A tyrosine lay on one of the target's strands, offering an aromatic face to lean against and a hydroxyl for hydrogen bonding. Nearby were a hydrophobic patch and an acidic stretch running from a helix into a loop. The target was a ribonuclease inhibitor from Atopostipes, possibly a single domain of it, and our starting point was a 77-residue minibinder.

The target's sequence: MKIMVIDGDFMVTKDLMYAHLNRVFSFPKYFGSNLDALWDVLNESSEPTVVEFTHVNAVIEHLGKYGEKLVSIFHQLDEENEFYTVNFYPGEIKANK

The starting binder's sequence: SLEDIVEELKRLRMSVAIPYAMIKPKIMKSKSPGAKELMRKIRKEHKEIIASINSAIEAVQREIVKEEEEEEEEENN

Computed backbone of the complex, before any changes:
């Protein structure tokens, strides 16, 4: 069982998004850093994996439609791949100080 | 403390997710005629459980924010 935490707060640009995902998932050197390549590498594993996608709203704020596409990929992964369970957390409530 | 309650609820959330992730491949590989509908129902229930735990965490976090605001008001008076 793998437990992965990905964090939308680190996904400020497309390059930083892919760097963050690569750090968490340890993608192979041939990873092309695009959404089709991402889908393919995520589906190579057959080890049961729980993904906590934290600060999901932040990735939408940073990347707009591209961030929505990333979130959709993780929703599709949760629905279609028996080895992935993805839980989505919009963000934490913080006091104004 | 209320912060301790948040941490315990986050632990509960993970303790729900792990068993679900372990059974998911078994259901999806099943050739039973009802397996696809069963998977859909169980996934839906899992999401509802996670959402309920998240709602409880948010309620406790809102109370933490209220306490911090009350402390600031007392310090400013």
């Amino acid at each position: 069982m793998k437990i992965m935490v990905i964090d939308g707060d680190f996904m400020v640009t497309k390059d930083l998004m892919y760097a963050h995902l690569n750090r968490v998932f340890s993608f192979p050197k041939y990873f092309g850093s695009n959404l089709d390549a991402l889908w393919d590498v995520l589906n190579e594993s057959s080890e049961p994996t729980v993904v906590e996608f934290t600060h999901v709203n932040a990735v939408i704020e940073h990347l707009g439609k591209y961030g929505e596409k990333l979130v959709s990929i993780f929703h599709q992964l949760d629905e279609e791949n028996e080895f992935y369970t993805v839980n989505f957390y919009p963000g934490e409530i913080k006091a104004n100080k | 403390s209320l912060e301790d309650i948040v941490e315990e609820l986050k632990r509960l959330r993970m303790s729900v997710a792990i068993p679900y992730a372990m059974i998911k491949p078994k259901i999806m590989k099943s050739k039973s005629p009802g397996a696809k509908e069963l998977m859909r129902k169980i996934r839906k229930e899992h999401k509802e459980i996670i959402a309920s735990i998240n709602s409880a965490i948010e309620a406790v976090q809102r109370e933490i924010v209220k306490e911090e605001e009350e402390e600031e008001e007392e310090e400013n008076n």

Every structure here, and every gain, loss or draw, was a computational estimate rather than a measurement.

The binder's first helix ran past that tyrosine, the target's Tyr89, over the patch at Met1 and Ile3, and on to the loop at Glu82. Its second helix reached from the target's Asp78 to Ile93. Each round made replacements in the incumbent, the best binder so far, and was judged against it.

We began with M14P and A21T, both in the first helix. The predicted binding outlook was negative. The binder's Met14 had rested against the target's Ile3 and Glu52, and its Ala21 against Met1, but the variant could not be placed reliably. Proline interrupts a helix's hydrogen bonding and branched threonine fits helices poorly, so either may have been responsible.

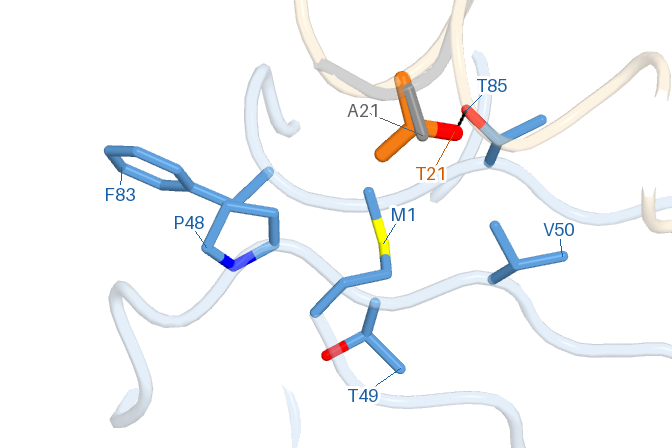
A21T near the target's Met1, Val50 and Phe83, with the old side chain gray, the new one orange and target residues blue. Throughout, dashed lines are the polar contacts of just the one model drawn; the text counts only contacts that most of the models share.

The predicted outcome for I18L and E68S, against the incumbent, was a loss. In the first helix, Leu18 settled against the target's Met1, Ile3 and Val50, which isoleucine had only grazed. In the second, Ser68 gave up a faint contact with the target's Ala95. The fuller hydrophobic packing looked attractive, and the contacts did not explain the decline.

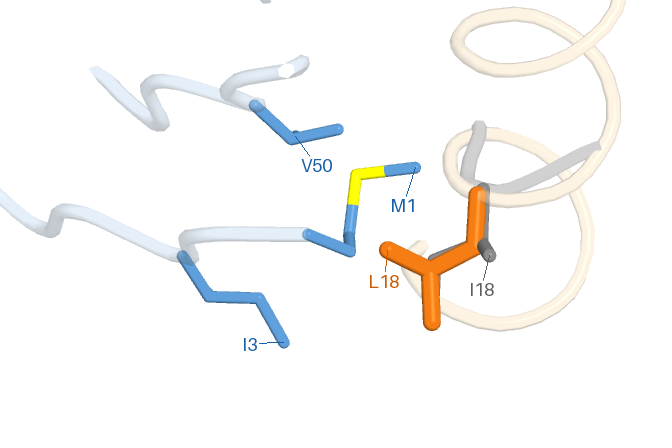
I18L beside the target's Met1, Ile3 and Val50.

Predicted binding after P25F, K29Y and E68L was much weaker. The binder's Pro25 had nestled against the target's Glu82 and Phe83, Lys29 had lain along Glu82, and Glu68 had brushed Ala95. No dependable pose emerged. Bulky rings may have crowded that acidic loop, which also lost a neighboring positive charge.

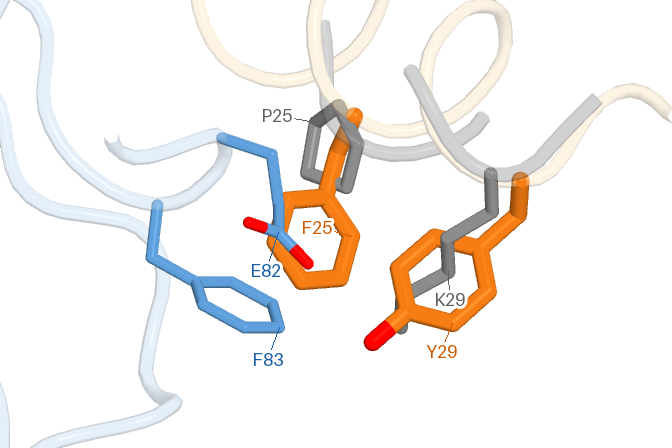
P25F and K29Y, laid onto the earlier design's pose, by the target's Glu82 and Phe83.

For A21L with K47E, the modelled outlook was strongly negative, and the binder's placement was uncertain. Leucine needed more room than the binder's Ala21 had occupied against the target's Met1. On the second helix, glutamate put a negative charge where Lys47 had just reached the target's Asp78. Crowding and repulsion were both plausible.

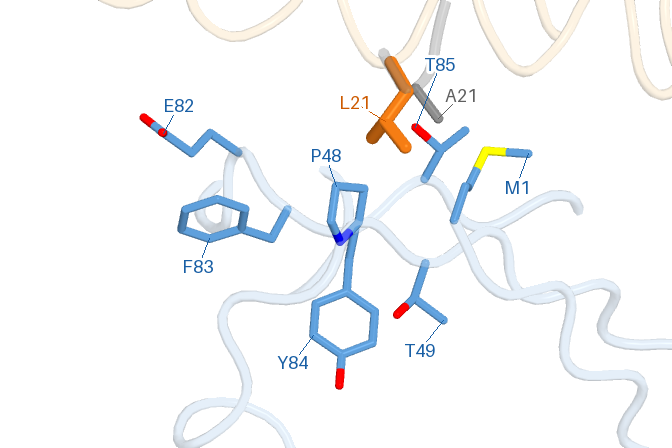
A21L among the target's Met1, Pro48, Phe83 and Thr85.

The first-helix pair A17N and M22I came out as a predicted loss. The binder's Ala17 had skimmed the target's Val50 and Asn87, whereas Asn17 hydrogen-bonded to Glu52, Asn87 and Tyr89. Ile22 kept methionine's contact with the target's Met1. Elsewhere, the binder's Ile18 gained contact with Ile3 and its Ile50 lost Asn87. Burying an amide means stripping away water, and perhaps the new bonds did not repay that cost.

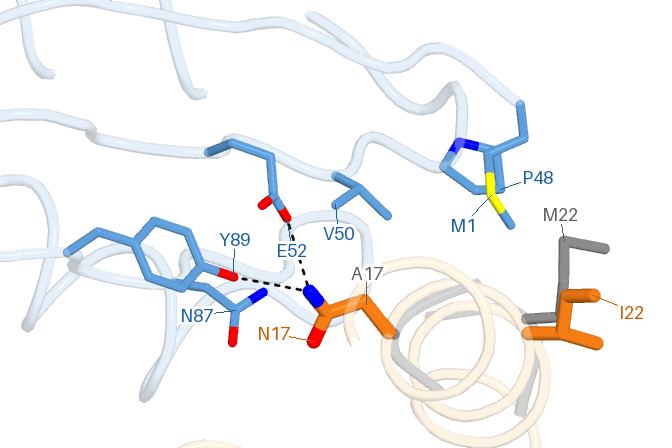
A17N and M22I with the target's Met1, Val50, Glu52, Asn87 and Tyr89.

Binding after R13N and P25E was computed to be far weaker, with no trustworthy pose. The binder's Arg13 had both leaned on the target's Tyr89 and hydrogen-bonded to it, probably beyond an asparagine's reach. Glu25, meanwhile, brought an acid to where proline had met the target's acidic Glu82.

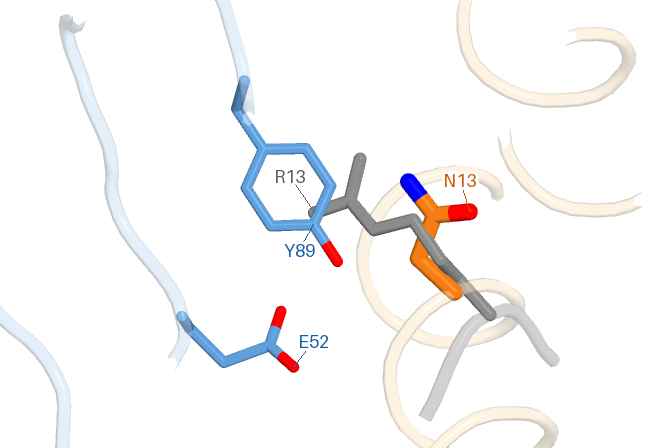
R13N near the target's Glu52 and Tyr89.

Next came M14L, I42L and R43F, and the predicted outlook was positive. The binder's Leu14 kept hold of the target's Ile3, though less of Glu52. On the second helix, position 42 made no lasting contact before or after. Phe43 gave up arginine's salt bridge to the target's Asp78 and lay against Asp78 and Glu79 instead.

The binder's Lys47 now formed a salt bridge with Asp78, while its Ala17 met the target's Val50 and its Met22 met Pro48. Removing arginine may have freed the acid for lysine, though no single replacement could claim the credit. All three were carried forward in the new incumbent.

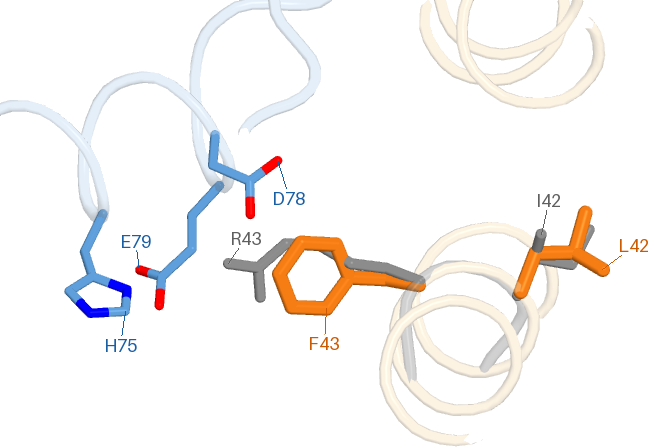
R43F and I42L near the target's His75, Asp78 and Glu79.

Against that incumbent, the computed outcome for I50H, E58L and V65I, all on the second helix, was a loss. His50 kept isoleucine's contact with the target's Asn87 and added packing and a hydrogen bond with Tyr89. Leu58 stayed against the target's Ile93, and Ile65 kept Ile93 and Lys94 but lost Ala95. On the first helix, Ala21 left the target's Met1 and Lys29 lost its salt bridge to Glu82, so a local gain may have been paid for elsewhere.

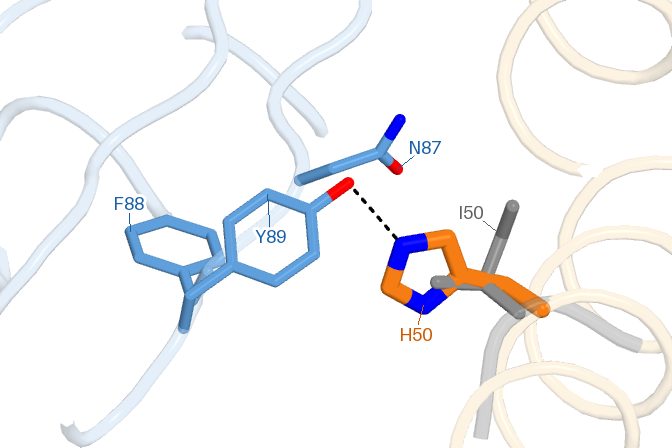
I50H beside the target's Asn87, Phe88 and Tyr89.

Predicted binding after R13F and H46S was much weaker, and the complex could not be modelled with confidence. Phenylalanine might stack against the target's Tyr89, but it could not supply the hydrogen bond of the binder's Arg13. The second helix's His46 had only grazed the target's Thr85 and Asn87, making arginine's removal the likelier cause.

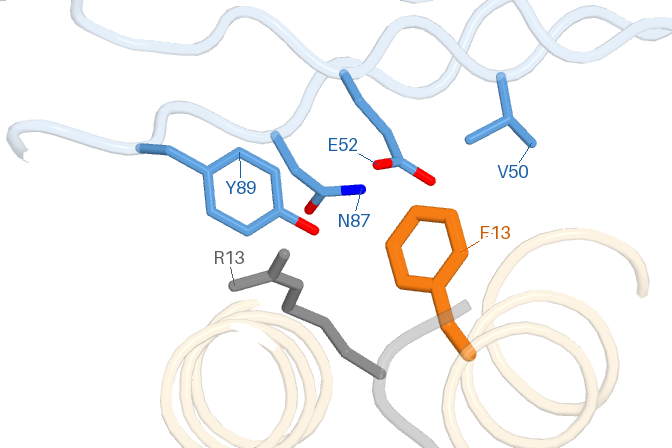
R13F with the target's Val50, Glu52, Asn87 and Tyr89.

For I23V and N54Q, the predicted outlook was strongly positive. Position 23, in the first helix, stayed off the target, while Gln54, in the second, lay against the target's Tyr89 as asparagine had. The contacts that changed were elsewhere. The binder's Ile50 reached Tyr89, its Lys47 hydrogen-bonded to Asn87, and its Lys24 added a bond to the backbone of Asn81.

In exchange, Lys24 lost its salt bridge to the target's Asp78, Met22 left Pro48, and Phe43 left Glu79. A subtle reseating of the helices was one possible explanation. Both replacements were kept, and this became the incumbent.

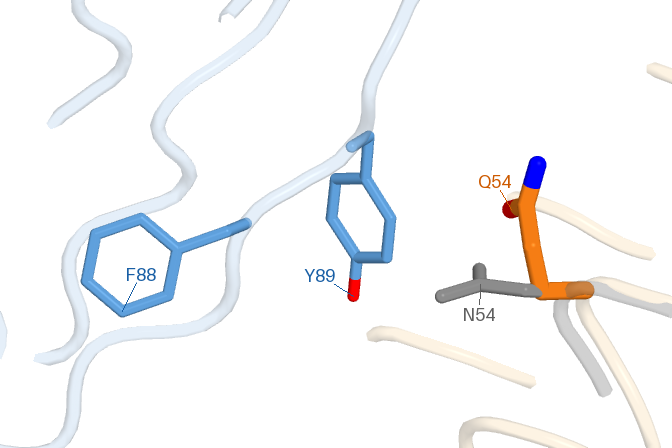
N54Q next to the target's Phe88 and Tyr89.

The modelled outcome for K24L and K44R was a heavy loss, with no reliable pose. In the first helix, Lys24 had hydrogen-bonded to the target's backbone at Asp78, Asn81 and Tyr84 while lying against Glu82. Leucine's side chain had no donor to offer those carbonyls. The second helix's Lys44 had held no lasting contact, so suspicion fell on position 24.

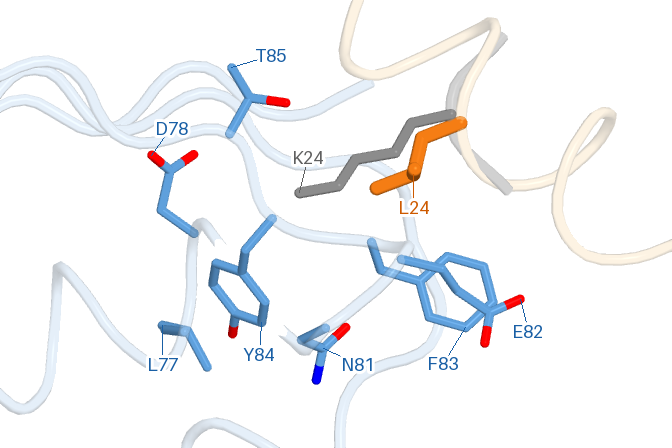
K24L, laid onto the earlier design's pose, by the target's Asp78, Asn81, Glu82 and Tyr84.

Binding after K24E, F43N and R62E was predicted to be far weaker, and no convincing pose was found. The binder's Glu24 would face the same target carbonyls with a negative charge. On the second helix, Asn43 removed the ring that had covered the target's Asp78, and Glu62 replaced an arginine that had brushed Ile93. Reversing charges against this acidic target probably contributed.

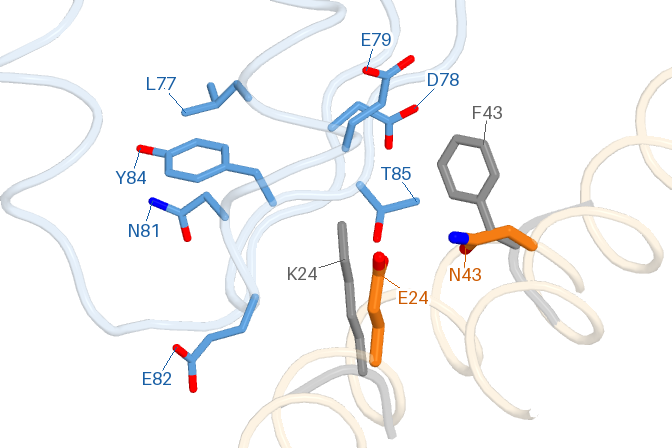
K24E and F43N, laid onto the earlier design's pose, near the target's Asp78, Glu79, Asn81 and Tyr84.

With I18F and K47A, the computed outlook was strongly negative. The binder's Phe18 extended isoleucine's contact with the target's Ile3 to Met1 and Val50. Ala47, however, lost lysine's salt bridge to the target's Asp78 and its hydrogen bonds to Asn87 and the Val86 backbone. The binder's Lys24 took up the salt bridge while releasing Asn81, its His46 bonded to Asn87, and its Met22 regained Pro48. These substitutes apparently fell short, although the larger ring may also have hurt.

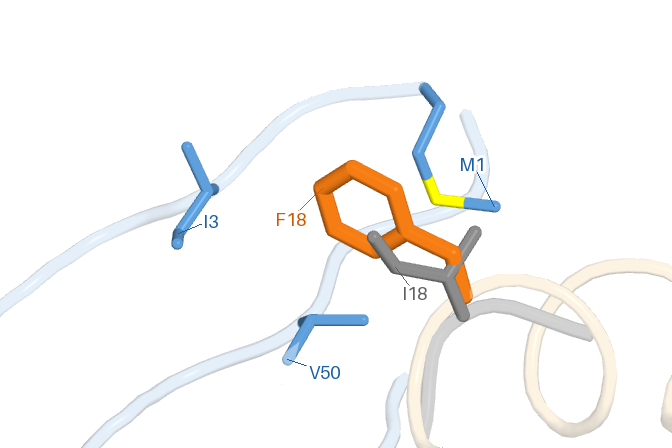
I18F against the target's Met1, Ile3 and Val50.

The predicted outcome for K10A and K24E was a large loss, and the binder's position was left in doubt. Both removed positive charge from the first helix. Ala10 could not keep lysine's salt bridge to the target's Glu92, and Glu24 again offered an acid where the target's backbone had accepted hydrogen bonds.

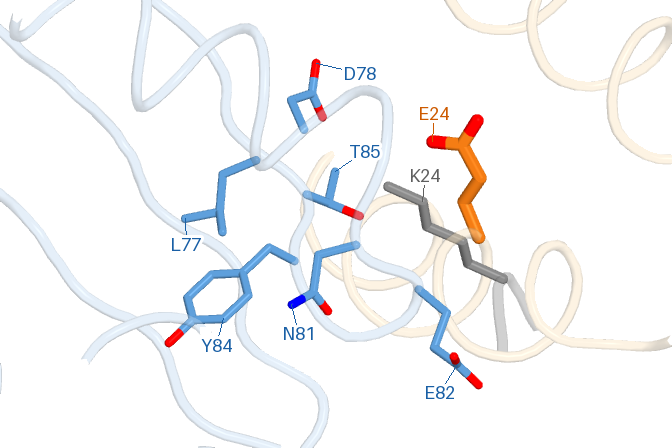
K24E, laid onto the earlier design's pose, among the target's Asp78, Asn81, Glu82 and Tyr84.

Predicted binding after I18V and R62Y was about the same, and the incumbent stayed. The binder's smaller Val18 only skimmed the target's Met1, Ile3 and Val50. Tyr62 lost arginine's faint touch on the target's Ile93, and the binder's Glu58 left Ile93 too. These contacts seemed to contribute little.

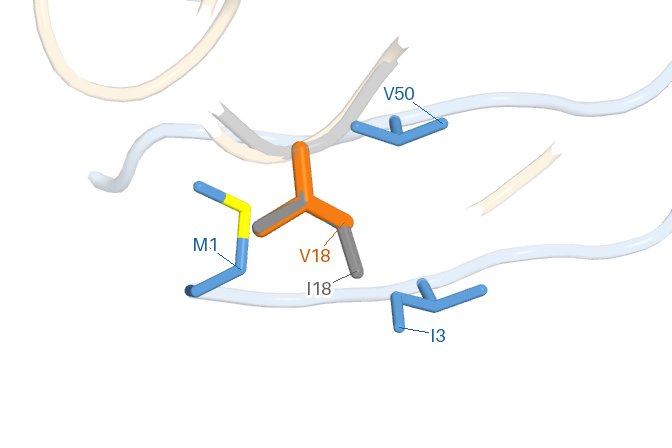
I18V near the target's Met1, Ile3 and Val50.

For L14M and P25E, the modelled outlook was strongly negative. Restoring the binder's Met14 preserved the contacts leucine by then made with the target's Ile3 and Glu52. Glu25 kept the target's Phe83 but lost Glu82. The binder's Lys24 also let go of Glu82 and the Asn81 backbone, and its Lys10 parted from Glu92. Repulsion between the binder's new glutamate and Glu82 may have disturbed the neighboring lysine.

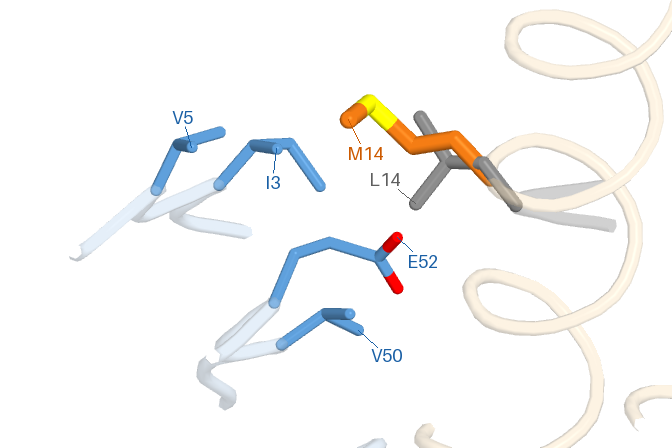
L14M with the target's Ile3, Val5, Val50 and Glu52.

The computed outcome for K24V, E58D and R62E was a steep loss, without a credible pose. The binder's Asp58 and Glu62 altered light contacts with the target's Ile93. Val24, like leucine and glutamate before it, could not donate side-chain hydrogen bonds to the target's backbone, a shared deficit that fitted all those results.

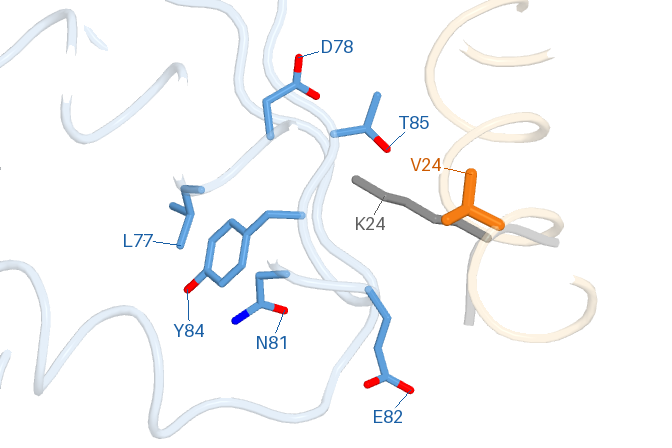
K24V, laid onto the earlier design's pose, by the target's Asp78, Asn81, Glu82 and Tyr84.

Predicted binding after R13F and M28K was much weaker, and the arrangement of the complex was unresolved. In this incumbent, Arg13 formed a salt bridge with the target's Glu52 besides engaging Tyr89, and phenylalanine offered neither charge nor donor. Lys28 replaced a first-helix methionine lying against the target's Glu82. That charge looked compatible, which again pointed to the missing arginine.

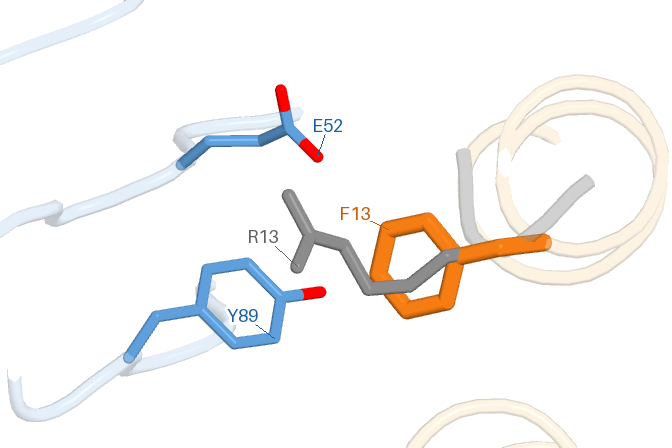
R13F, laid onto the earlier design's pose, beside the target's Glu52 and Tyr89.

The best design overall therefore carried M14L, I23V, I42L, R43F and N54Q. It was predicted to bind far better than the start, with a confidently modelled interface.

Its sequence: SLEDIVEELKRLRLSVAIPYAMVKPKIMKSKSPGAKELMRKLFKEHKEIIASIQSAIEAVQREIVKEEEEEEEEENN

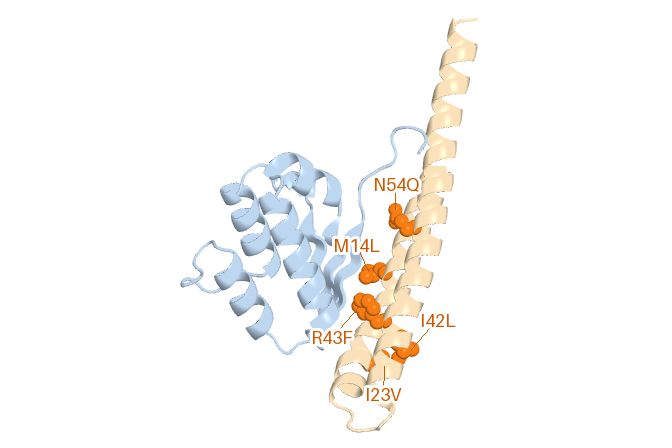
The whole final complex, with the target pale blue, the binder pale orange and side chains that differ from the start as orange spheres.

So what did this target want? Replacements always came in groups, so the lessons were inferences, but the predictions favored long, positively charged hydrogen-bond donors at three binder positions. Arg13 served the target's Glu52 and Tyr89, Lys24 its backbone at Asp78, Asn81 and Tyr84, and Lys47 its Asp78, Val86 and Asn87. The binder's Lys10 added a salt bridge to Glu92.

Around these, the predictions favored modest packing: binder Leu14 and either isoleucine or valine at 18 over the hydrophobic patch, small alanines at 17 and 21, and Pro25 against the loop. The second helix did best with Phe43 over the target's Asp78, and Ile50 and Gln54 against Tyr89.

They disfavored removing those donors, placing acids at binder positions 24, 25 or 47, and adding bulk at 18, 21 or 25. Extra contacts alone were no guide, since several variants gained them and were still predicted to bind more weakly.